The target was a phage envelope protein from Enterobacteriaceae, possibly a single domain of it: MELLDMLRDYFEQVRSNSDFLSFLKELRSNNISYYIYFVSTGNVKFVTTTDAFVSMKSNRTILRVNSATCAGKVRLAARRHFTGVTTYDQYCRELARAGVFKWVVDLSDNTRQYWSQDNTILHVENVIQPR

The starting binder was an 87-residue miniprotein: MKLKLIIKYTPTSKPELKDDEWEKSVQEISELTRKSVRKKLKEAGLDVKDLSDLDQIAELLEINGVAEFDYINDKGKSYNVYVKVIQ

Backbone model:
């Protein structure tokens, strides 16, 4: 099975099922060190421990990302989503309105980092704590 | 109306690299069409050939003024590319 096909299947499970810890386990078993979700497109870039990468392209409608950023809105969007209030699509739209261009999930320190389009970090959270 | 594209790229995938570690090009562009964007990327050394990729890049530049994407050259070397529109 090709790595891209496996990653696509895993990622689809996360979006529909919210079993994120299992997703991280599978990423580690495939030597992924981090991945980047691009909020505007829904594209995902998975980067291996050897700095190679695989890109998973989305057909989602492009979202406008606000050039004015607000870290408080990012924290609220994340809290709302991970406590079950918003869908994945609503989460992305709230993040875009808060100025998030992409987020990075780093498996070395188990963080999710929310980045602006000028490559500044707006918020960092730990992905192994459910709240 | 004339616009400028700041085109930056590096063989690393990390977004926090310092400006002096990026290859940079500044291009003048009059419209953000697939053809014009492809031409300016190629002039910067980035021969992006996939038309659906070019459509998405052009749409991102039109909507957000910023696009970030992967480029793989003819030798198989990979680059992270960042493009910003300024007026």
């Amino acid at each position: 099975m090709e790595l891209l096909d496996m990653l696509r299947d895993y990622f689809e499970q996360v979006r529909s099922n919210s079993d994120f810890l299992s997703f991280l386990k599978e990423l580690r078993s495939n030597n992924i060190s981090y991945y980047i979700y691009f909020v505007s497109t829904g594209n995902v870039k998975f980067v291996t421990t050897t700095d190679a990468f695989v890109s998973m392209k989305s057909n989602r409608t492009i979202l406008r990302v606000n050039s004015a950023t607000c870290a408080g809105k990012v924290r609220l969007a994340a809290r709302r989503h991970f406590t079950g209030v918003t869908t994945y699509d609503q989460y992305c739209r709230e993040l875009a309105r808060a100025g998030v261009f992409k987020w990075v999930v780093d498996l070395s320190d188990n963080t999710r980092q929310y980045w602006s389009q000028d490559n500044t970090i707006l918020h960092v959270e730990n992905v192994i704590q459910p709240r | 109306m004339k616009l400028k594209l700041i085109i930056k790229y590096t063989p690393t995938s990390k977004p926090e690299l310092k400006d002096d570690e990026w290859e940079k090009s500044v291009q003048e562009i009059s419209e953000l069409t697939r053809k014009s964007v492809r031409k300016k990327l190629k002039e910067a050394g980035l021969d992006v050939k996939d038309l659906s990729d070019l459509d998405q890049i052009a749409e991102l530049l039109e909507i957000n003024g910023v696009a970030e994407f992967d480029y793989i050259n003819d030798k198989g070397k990979s680059y992270n590319v960042y493009v910003k529109v300024i007026q």

The site combined a strand surface with neighboring loops. The target's strands carried the aromatics Phe38, Phe53 and Phe101 alongside Lys45 and Lys102, while its loops supplied Thr41, Lys57, the stretch from Ile62 to Val65, Gln117 and Asp118. The binder laid its second helix against target Thr41, Lys57 and the Ile62 loop, and its third and fourth strands covered the aromatics and reached Gln117 and Asp118. All structures and effects described here were computed, and none was measured by experiment.

## Design 1: E59D

Binding-wise, the E59D variant was predicted to be essentially unchanged. Glu59, on the binder's second helix, had rested against target Ile62, which the shorter aspartate only grazed, while binder Thr12 picked up a contact with target Phe53. With the charge preserved, the extra reach of glutamate seemed dispensable. The starting sequence remained the working design.

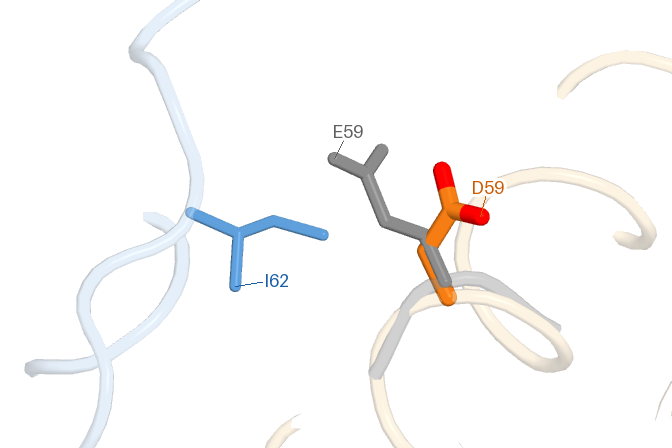
E59D is shown beside target Ile62, with the old side chain in gray, the new one in orange and the target in blue. Dashes in these pictures mark polar contacts in a single prediction; the text counts only contacts that most of the models share.

## Design 2: D53E/D70Y/K84N

Set against the working design, D53E/D70Y/K84N was far inferior in predicted binding. Each original residue had formed a salt bridge: binder Asp53 on the helix with target Lys57, and binder Asp70 and Lys84 on the strands with target Lys45 and Asp118. The variant could not be placed reliably on the target. Removing the strand charges was a plausible cause, but no single change could be blamed.

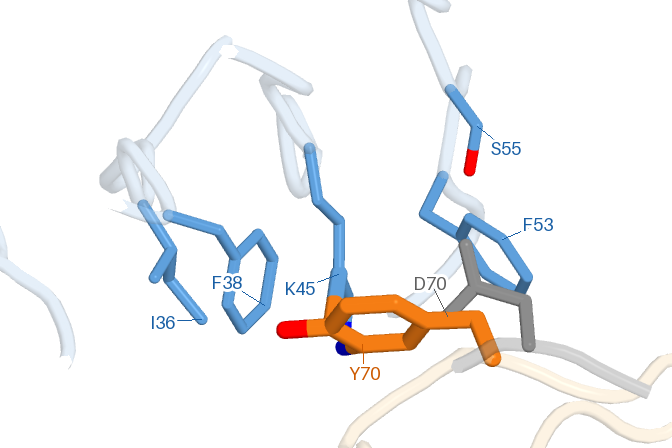
D70Y is shown among target Ile36, Phe38, Lys45, Phe53 and Ser55.

## Design 3: L60A/I63K/E68Y

The computed verdict on L60A/I63K/E68Y was reduced binding. On the binder's helix, Leu60 had covered target Thr41 and Ile62, whereas alanine hardly reached Ile62. Binder Lys63 added a hydrogen bond to the target Ile62 backbone but lost isoleucine's packing against target Arg64. On the third strand, Tyr68 still met target Phe38 and Phe101, without glutamate's salt bridge to Lys102. The lost packing and charge pairing probably outweighed the gains.

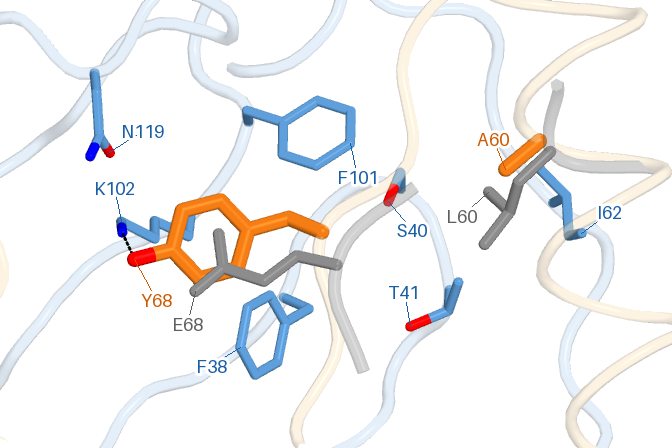
E68Y and L60A are shown with target Phe38, Thr41, Ile62, Phe101 and Lys102.

## Design 4: I63D/N64T/Y82T

For I63D/N64T/Y82T, the binding prediction was strongly unfavorable, and no dependable complex emerged. Binder Ile63 had lain against target Ile62 and Arg64, and binder Asn64 had hydrogen-bonded to the backbone of target Leu63 and Val65. Tyr82, on the binder's fourth strand, had reached the backbone of target Gln117. Such bonds depend on side-chain length and direction, which threonine may have matched at neither position.

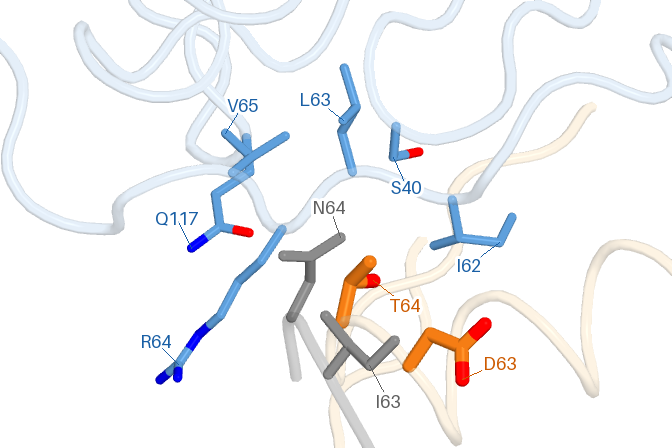
N64T and I63D are shown against target Ile62, Leu63, Arg64 and Val65.

## Design 5: K14Q/E16R/N64S

Modelled binding of the K14Q/E16R/N64S variant was severely impaired, leaving its position on the target uncertain. The binder's loop residues Lys14 and Glu16 had only brushed target Tyr34 and Trp115. That made N64S the likeliest cause, although it was not isolated: serine lacks the amide that had engaged the target's backbone.

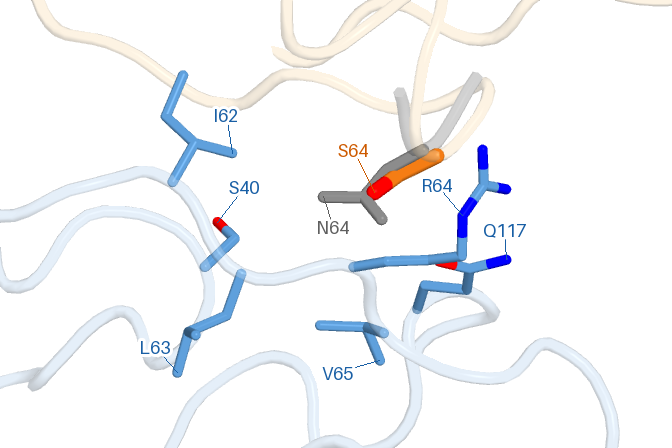
N64S is shown with target Ser40, Gln117 and the loop from Ile62 to Val65.

## Design 6: Q56E

Compared with the working design, Q56E showed superior predicted binding. Gln56, on the binder's second helix, had touched target Thr41 and hydrogen-bonded to target Asn43. Glutamate, nearly identical in shape, preserved these contacts and added a salt bridge to target Lys57. The gain most likely came from supplying a complementary charge without disturbing the fit. Q56E was carried forward.

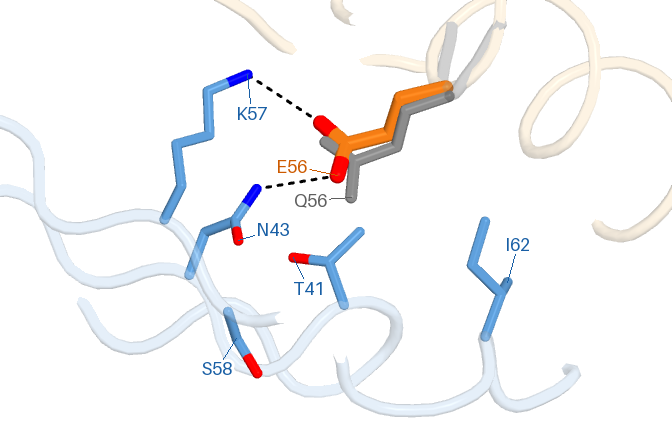
Q56E is shown with target Thr41, Asn43 and Lys57.

## Design 7: E59L

The verdict on E59L was a drop in predicted binding. Leucine leaned on target Ile62 as glutamate had. Nearby, binder Asn64 lost its bond to the target Leu63 backbone and its packing against target Arg64, gaining a bond to target Ser40. That disturbance may explain the decline, which came despite a new salt bridge between binder Lys14 and target Asp106.

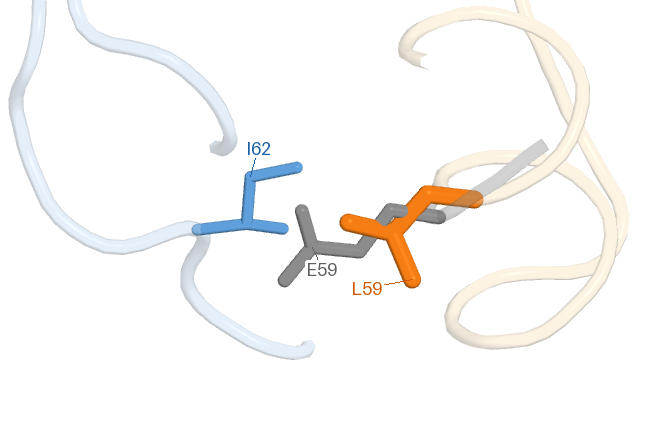
E59L is shown next to target Ile62.

## Design 8: S13H

For S13H, the computed binding verdict was favorable. Ser13, in a binder loop, had held target Tyr34 through a backbone hydrogen bond alone. Histidine kept that bond, hydrogen-bonded to target Lys45 and settled against Lys45, Val47 and Phe53. Its ring offers both a flat surface and polar nitrogens, which apparently suited this mixed patch. S13H joined Q56E in the working design.

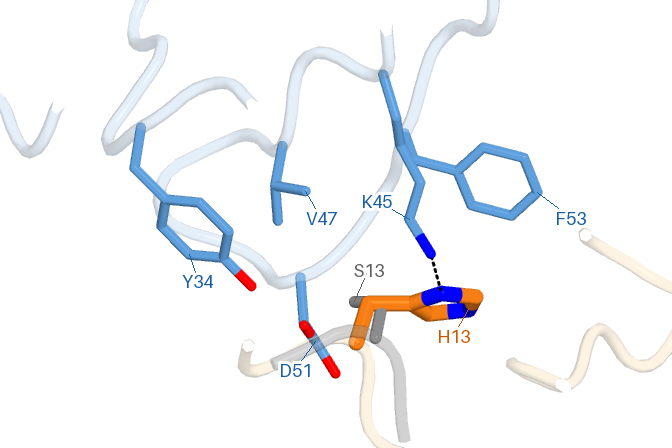
S13H is shown with target Tyr34, Lys45, Val47, Asp51 and Phe53.

## Design 9: E56Y/S78T/K84Y

Binding-wise, E56Y/S78T/K84Y was predicted to be greatly impaired. Binder Tyr56 still bonded to target Asn43 but lost the Thr41 contact and the Lys57 salt bridge. On the fourth strand, Thr78 met target Phe53 as serine had, and Tyr84 traded the salt bridge with target Asp118 for a bond to the Gln117 backbone. Binder Glu68 also switched from target Lys102 to Lys45. The tyrosines were probably poor substitutes for paired charges.

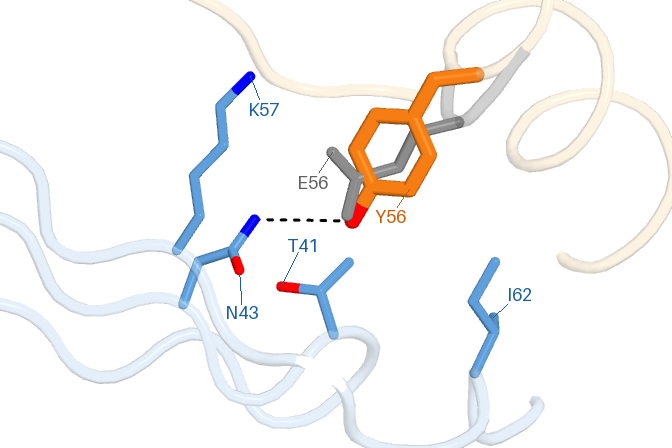
E56Y is shown with target Thr41, Asn43, Lys57 and Ile62.

## Design 10: N64R

Against the working design, the modelled binding of N64R was far inferior, with no trustworthy placement on the target. This change isolated binder position 64. Asparagine's compact amide can both donate and accept hydrogen bonds, which suits exposed backbone such as that of target Leu63 and Val65. Arginine probably could not reproduce that geometry, and it would also bring a positive charge close to target Arg64.

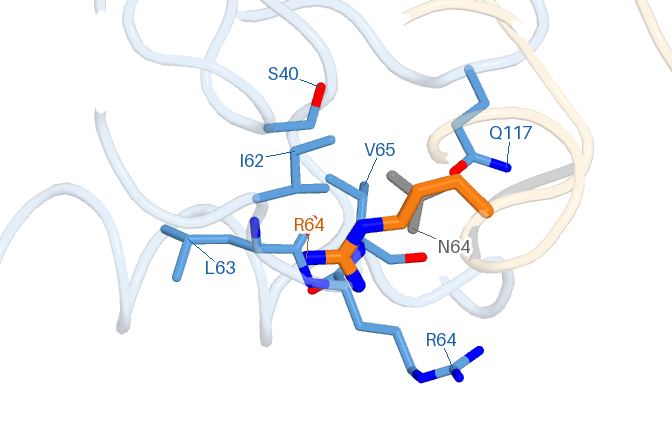
N64R, laid onto the earlier design's pose, is shown with target Ser40, Leu63, Arg64 and Val65.

## Design 11: R38K

The computed verdict on R38K was about the same binding. Position 38 sat on the binder's first helix, where neither arginine nor lysine made lasting contact with the target. A swap that preserved charge there had little to alter, and it was not kept.

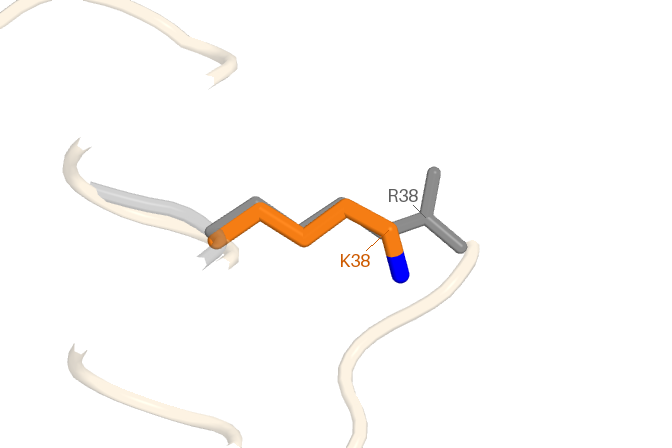
R38K is shown with no target residue close enough to draw.

## Design 12: E56W/E59Q/N64A

For E56W/E59Q/N64A, the predicted effect on binding was very unfavorable, and no reliable complex was obtained. These helix changes removed the charge paired with target Lys57, neutralized the acid beside target Ile62 and deleted the amide that held the target loop. Their shares could not be separated, but the result matched the earlier replacements of binder Asn64.

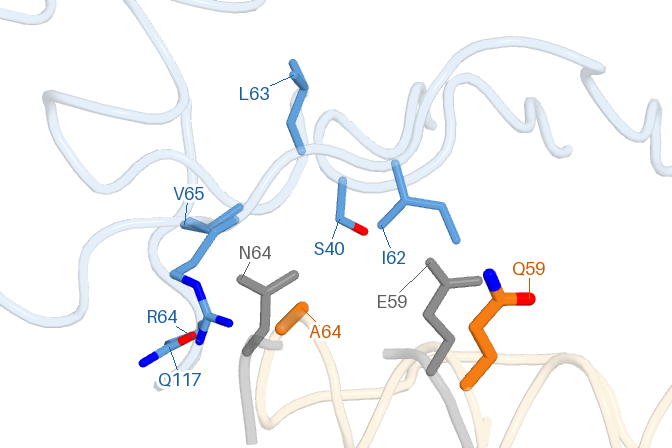
N64A and E59Q are shown along the target loop from Ile62 to Val65.

## Design 13: E68Y

Predicted binding of the E68Y variant was sharply impaired. Tyrosine retained the contacts with target Phe38 and Phe101 and found a hydrogen bond to target Asn119, but the salt bridge with Lys102 disappeared. Despite its aromatic neighbors, this strand position seemed to need the charge more than a ring. Design 3 had included the same change on an earlier background and suffered less, for reasons the contacts did not settle.

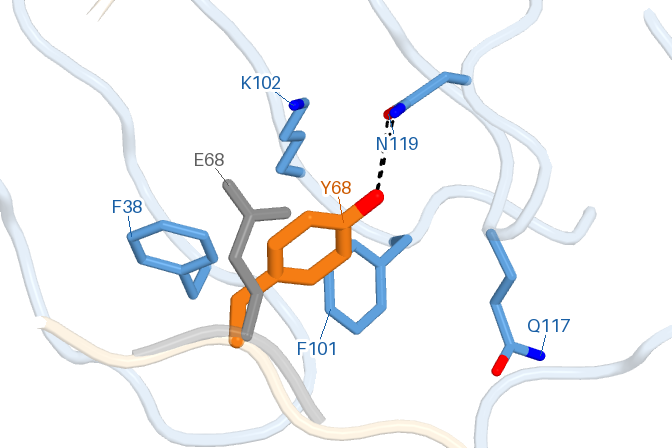
E68Y is shown with target Phe38, Phe101, Lys102 and Asn119.

## Design 14: H13F/K14M/K84Y

Set beside the working design, H13F/K14M/K84Y was far inferior in computed binding. Binder Phe13 lay against target Tyr34, Ile36, Lys45 and Val47, but lacked histidine's hydrogen bond to Lys45 and its contact with Phe53. Binder Met14 lost the backbone bond that Lys14 had by then formed with target Tyr34.

As in design 9, K84Y removed the salt bridge to target Asp118, and binder Glu68 moved from target Lys102 to Lys45. The repetition cast suspicion on K84Y, though it was never tested alone.

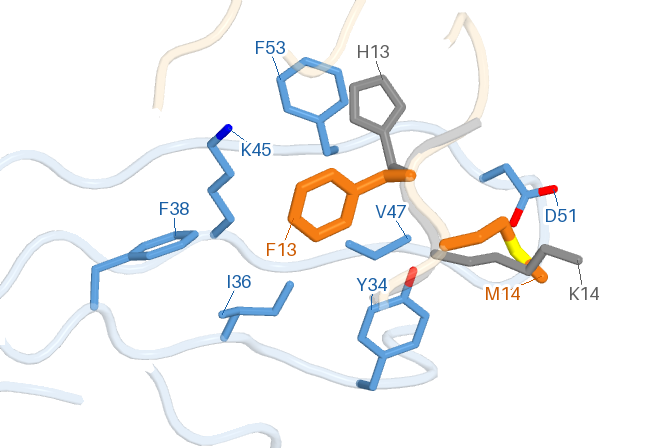
H13F and K14M are shown with target Tyr34, Ile36, Lys45, Val47 and Phe53.

## Design 15: Y9H/E16G/I63V

The verdict on Y9H/E16G/I63V was improved predicted binding. Position 9, on the binder's first strand, had no stable target contact before or after. In the loop, glycine largely gave up the packing that Glu16 had developed against target Trp115. On the helix, Val63 still met target Ile62 and Arg64 but lost the backbone bond to Arg64. The contacts did not explain the gain, and all three changes entered the working design together.

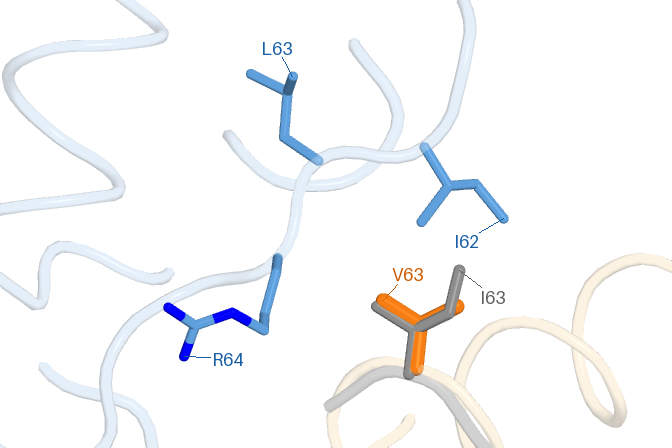
I63V is shown with target Ile62, Leu63 and Arg64.

## Design 16: P15I/N64W/Y82K

For P15I/N64W/Y82K, the modelled binding verdict was heavily unfavorable, with no convincing bound arrangement. Binder Pro15 had nestled against target Tyr34 and Val104, while binder Asn64 and Tyr82 had bonded to the target's backbone. Given design 10, bulky tryptophan at position 64 might have been enough to cause the loss, though the other changes could have contributed.

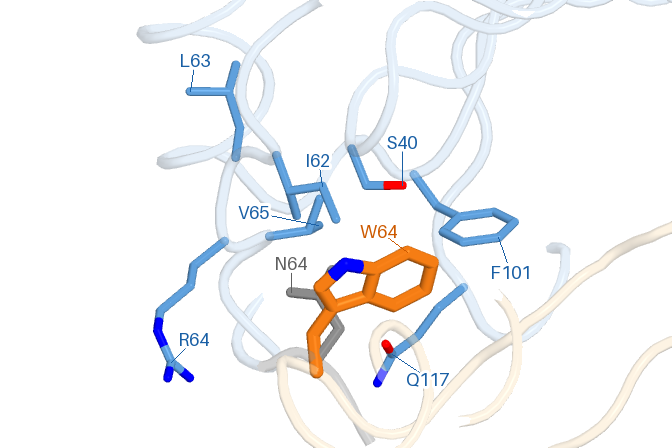
N64W is shown with target Ser40, Leu63, Arg64, Val65 and Phe101.

## Design 17: T10S/H13N/E62R

In terms of binding, T10S/H13N/E62R was predicted to be roughly unchanged. Binder positions 10 and 62 had no persistent target contacts. Asn13 kept the hydrogen bonds to target Tyr34 and Lys45, touched Val47 in place of Phe53 and added a bond to the Asp51 backbone, while binder Lys14 lost its bond to Tyr34. Asparagine thus appeared able to stand in for histidine, but the working design stayed as it was.

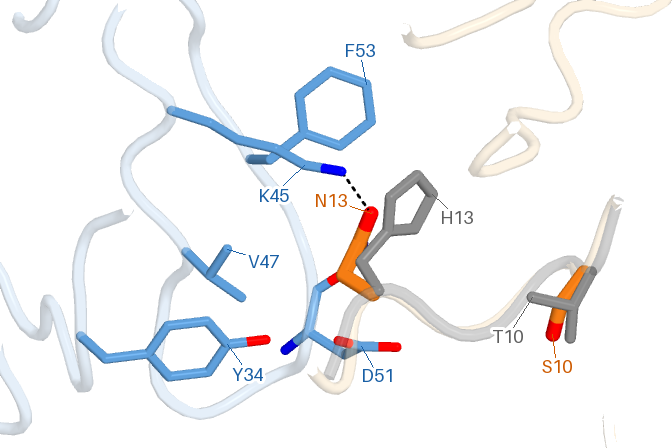
H13N and T10S are shown with target Tyr34, Lys45, Val47, Asp51 and Phe53.

## Design 18: V26E

Relative to the working design, V26E had inferior predicted binding. Neither residue at this position on the binder's second strand engaged the target consistently, so the contacts offered no explanation. Valine generally favors strands more than glutamate does, and the change may have unsettled the binder's own fold.

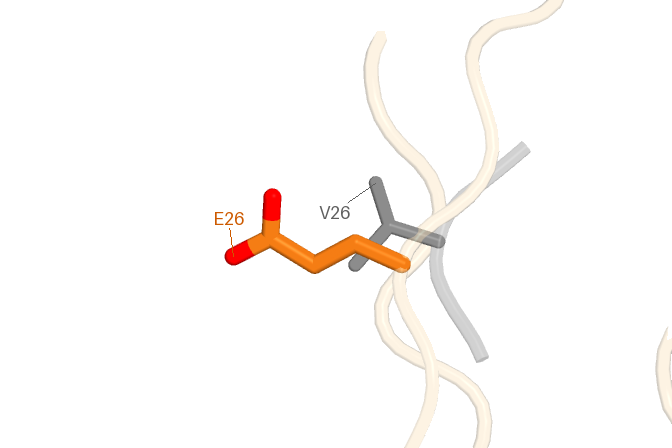
V26E is shown with no target residue near enough to appear.

## The final design and what the target favored

The best design overall was design 15, which carried Y9H/S13H/E16G/Q56E/I63V and was predicted to bind far better than the start: MKLKLIIKHTPTHKPGLKDDEWEKSVQEISELTRKSVRKKLKEAGLDVKDLSDLDEIAELLEVNGVAEFDYINDKGKSYNVYVKVIQ

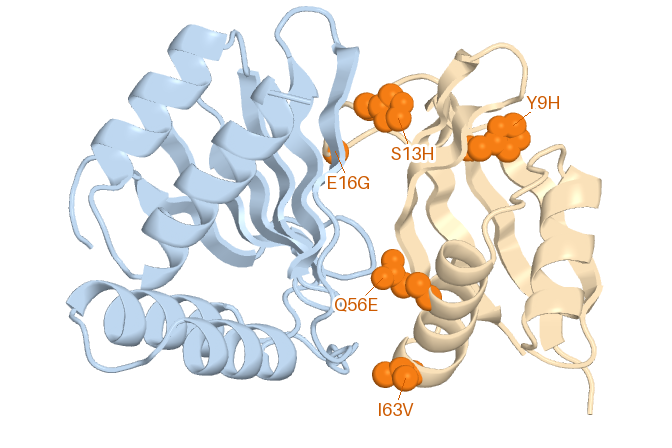
The whole final complex is shown with the target in pale blue, the binder in pale orange and the side chains that differ from the start as orange spheres.

The predictions favored a binder that met the target's lysines with acids. The clearest cases, each tested by a single change, were binder Glu56 facing target Lys57 and binder Glu68 facing target Lys102. Binder Asp53, Asp70 and Lys84 paired with target Lys57, Lys45 and Asp118, respectively, although they were only changed in combination.

On the second helix, the predictions strongly favored Asn64, with its amide against the backbone of target Leu63 and Val65. Every design that replaced it lost a reliable placement. Around it, aliphatic Leu60 and Val63 covered target Ile62, and position 59 did better with either acid than with leucine. In the binder's loop, position 13 favored a polar side chain able to reach target Lys45, namely histidine or probably asparagine. Binder Pro15, Val66 and Ser78 supplied further packing, and Tyr82 bonded to the target Gln117 backbone.

The changes to avoid, according to these predictions, were replacing Asn64, trading salt-bridging residues for aromatics, and putting glutamate in place of the binder's strand residue Val26. The gains traceable to a single change kept a residue's existing contacts and added ones suited to the neighboring target side chains.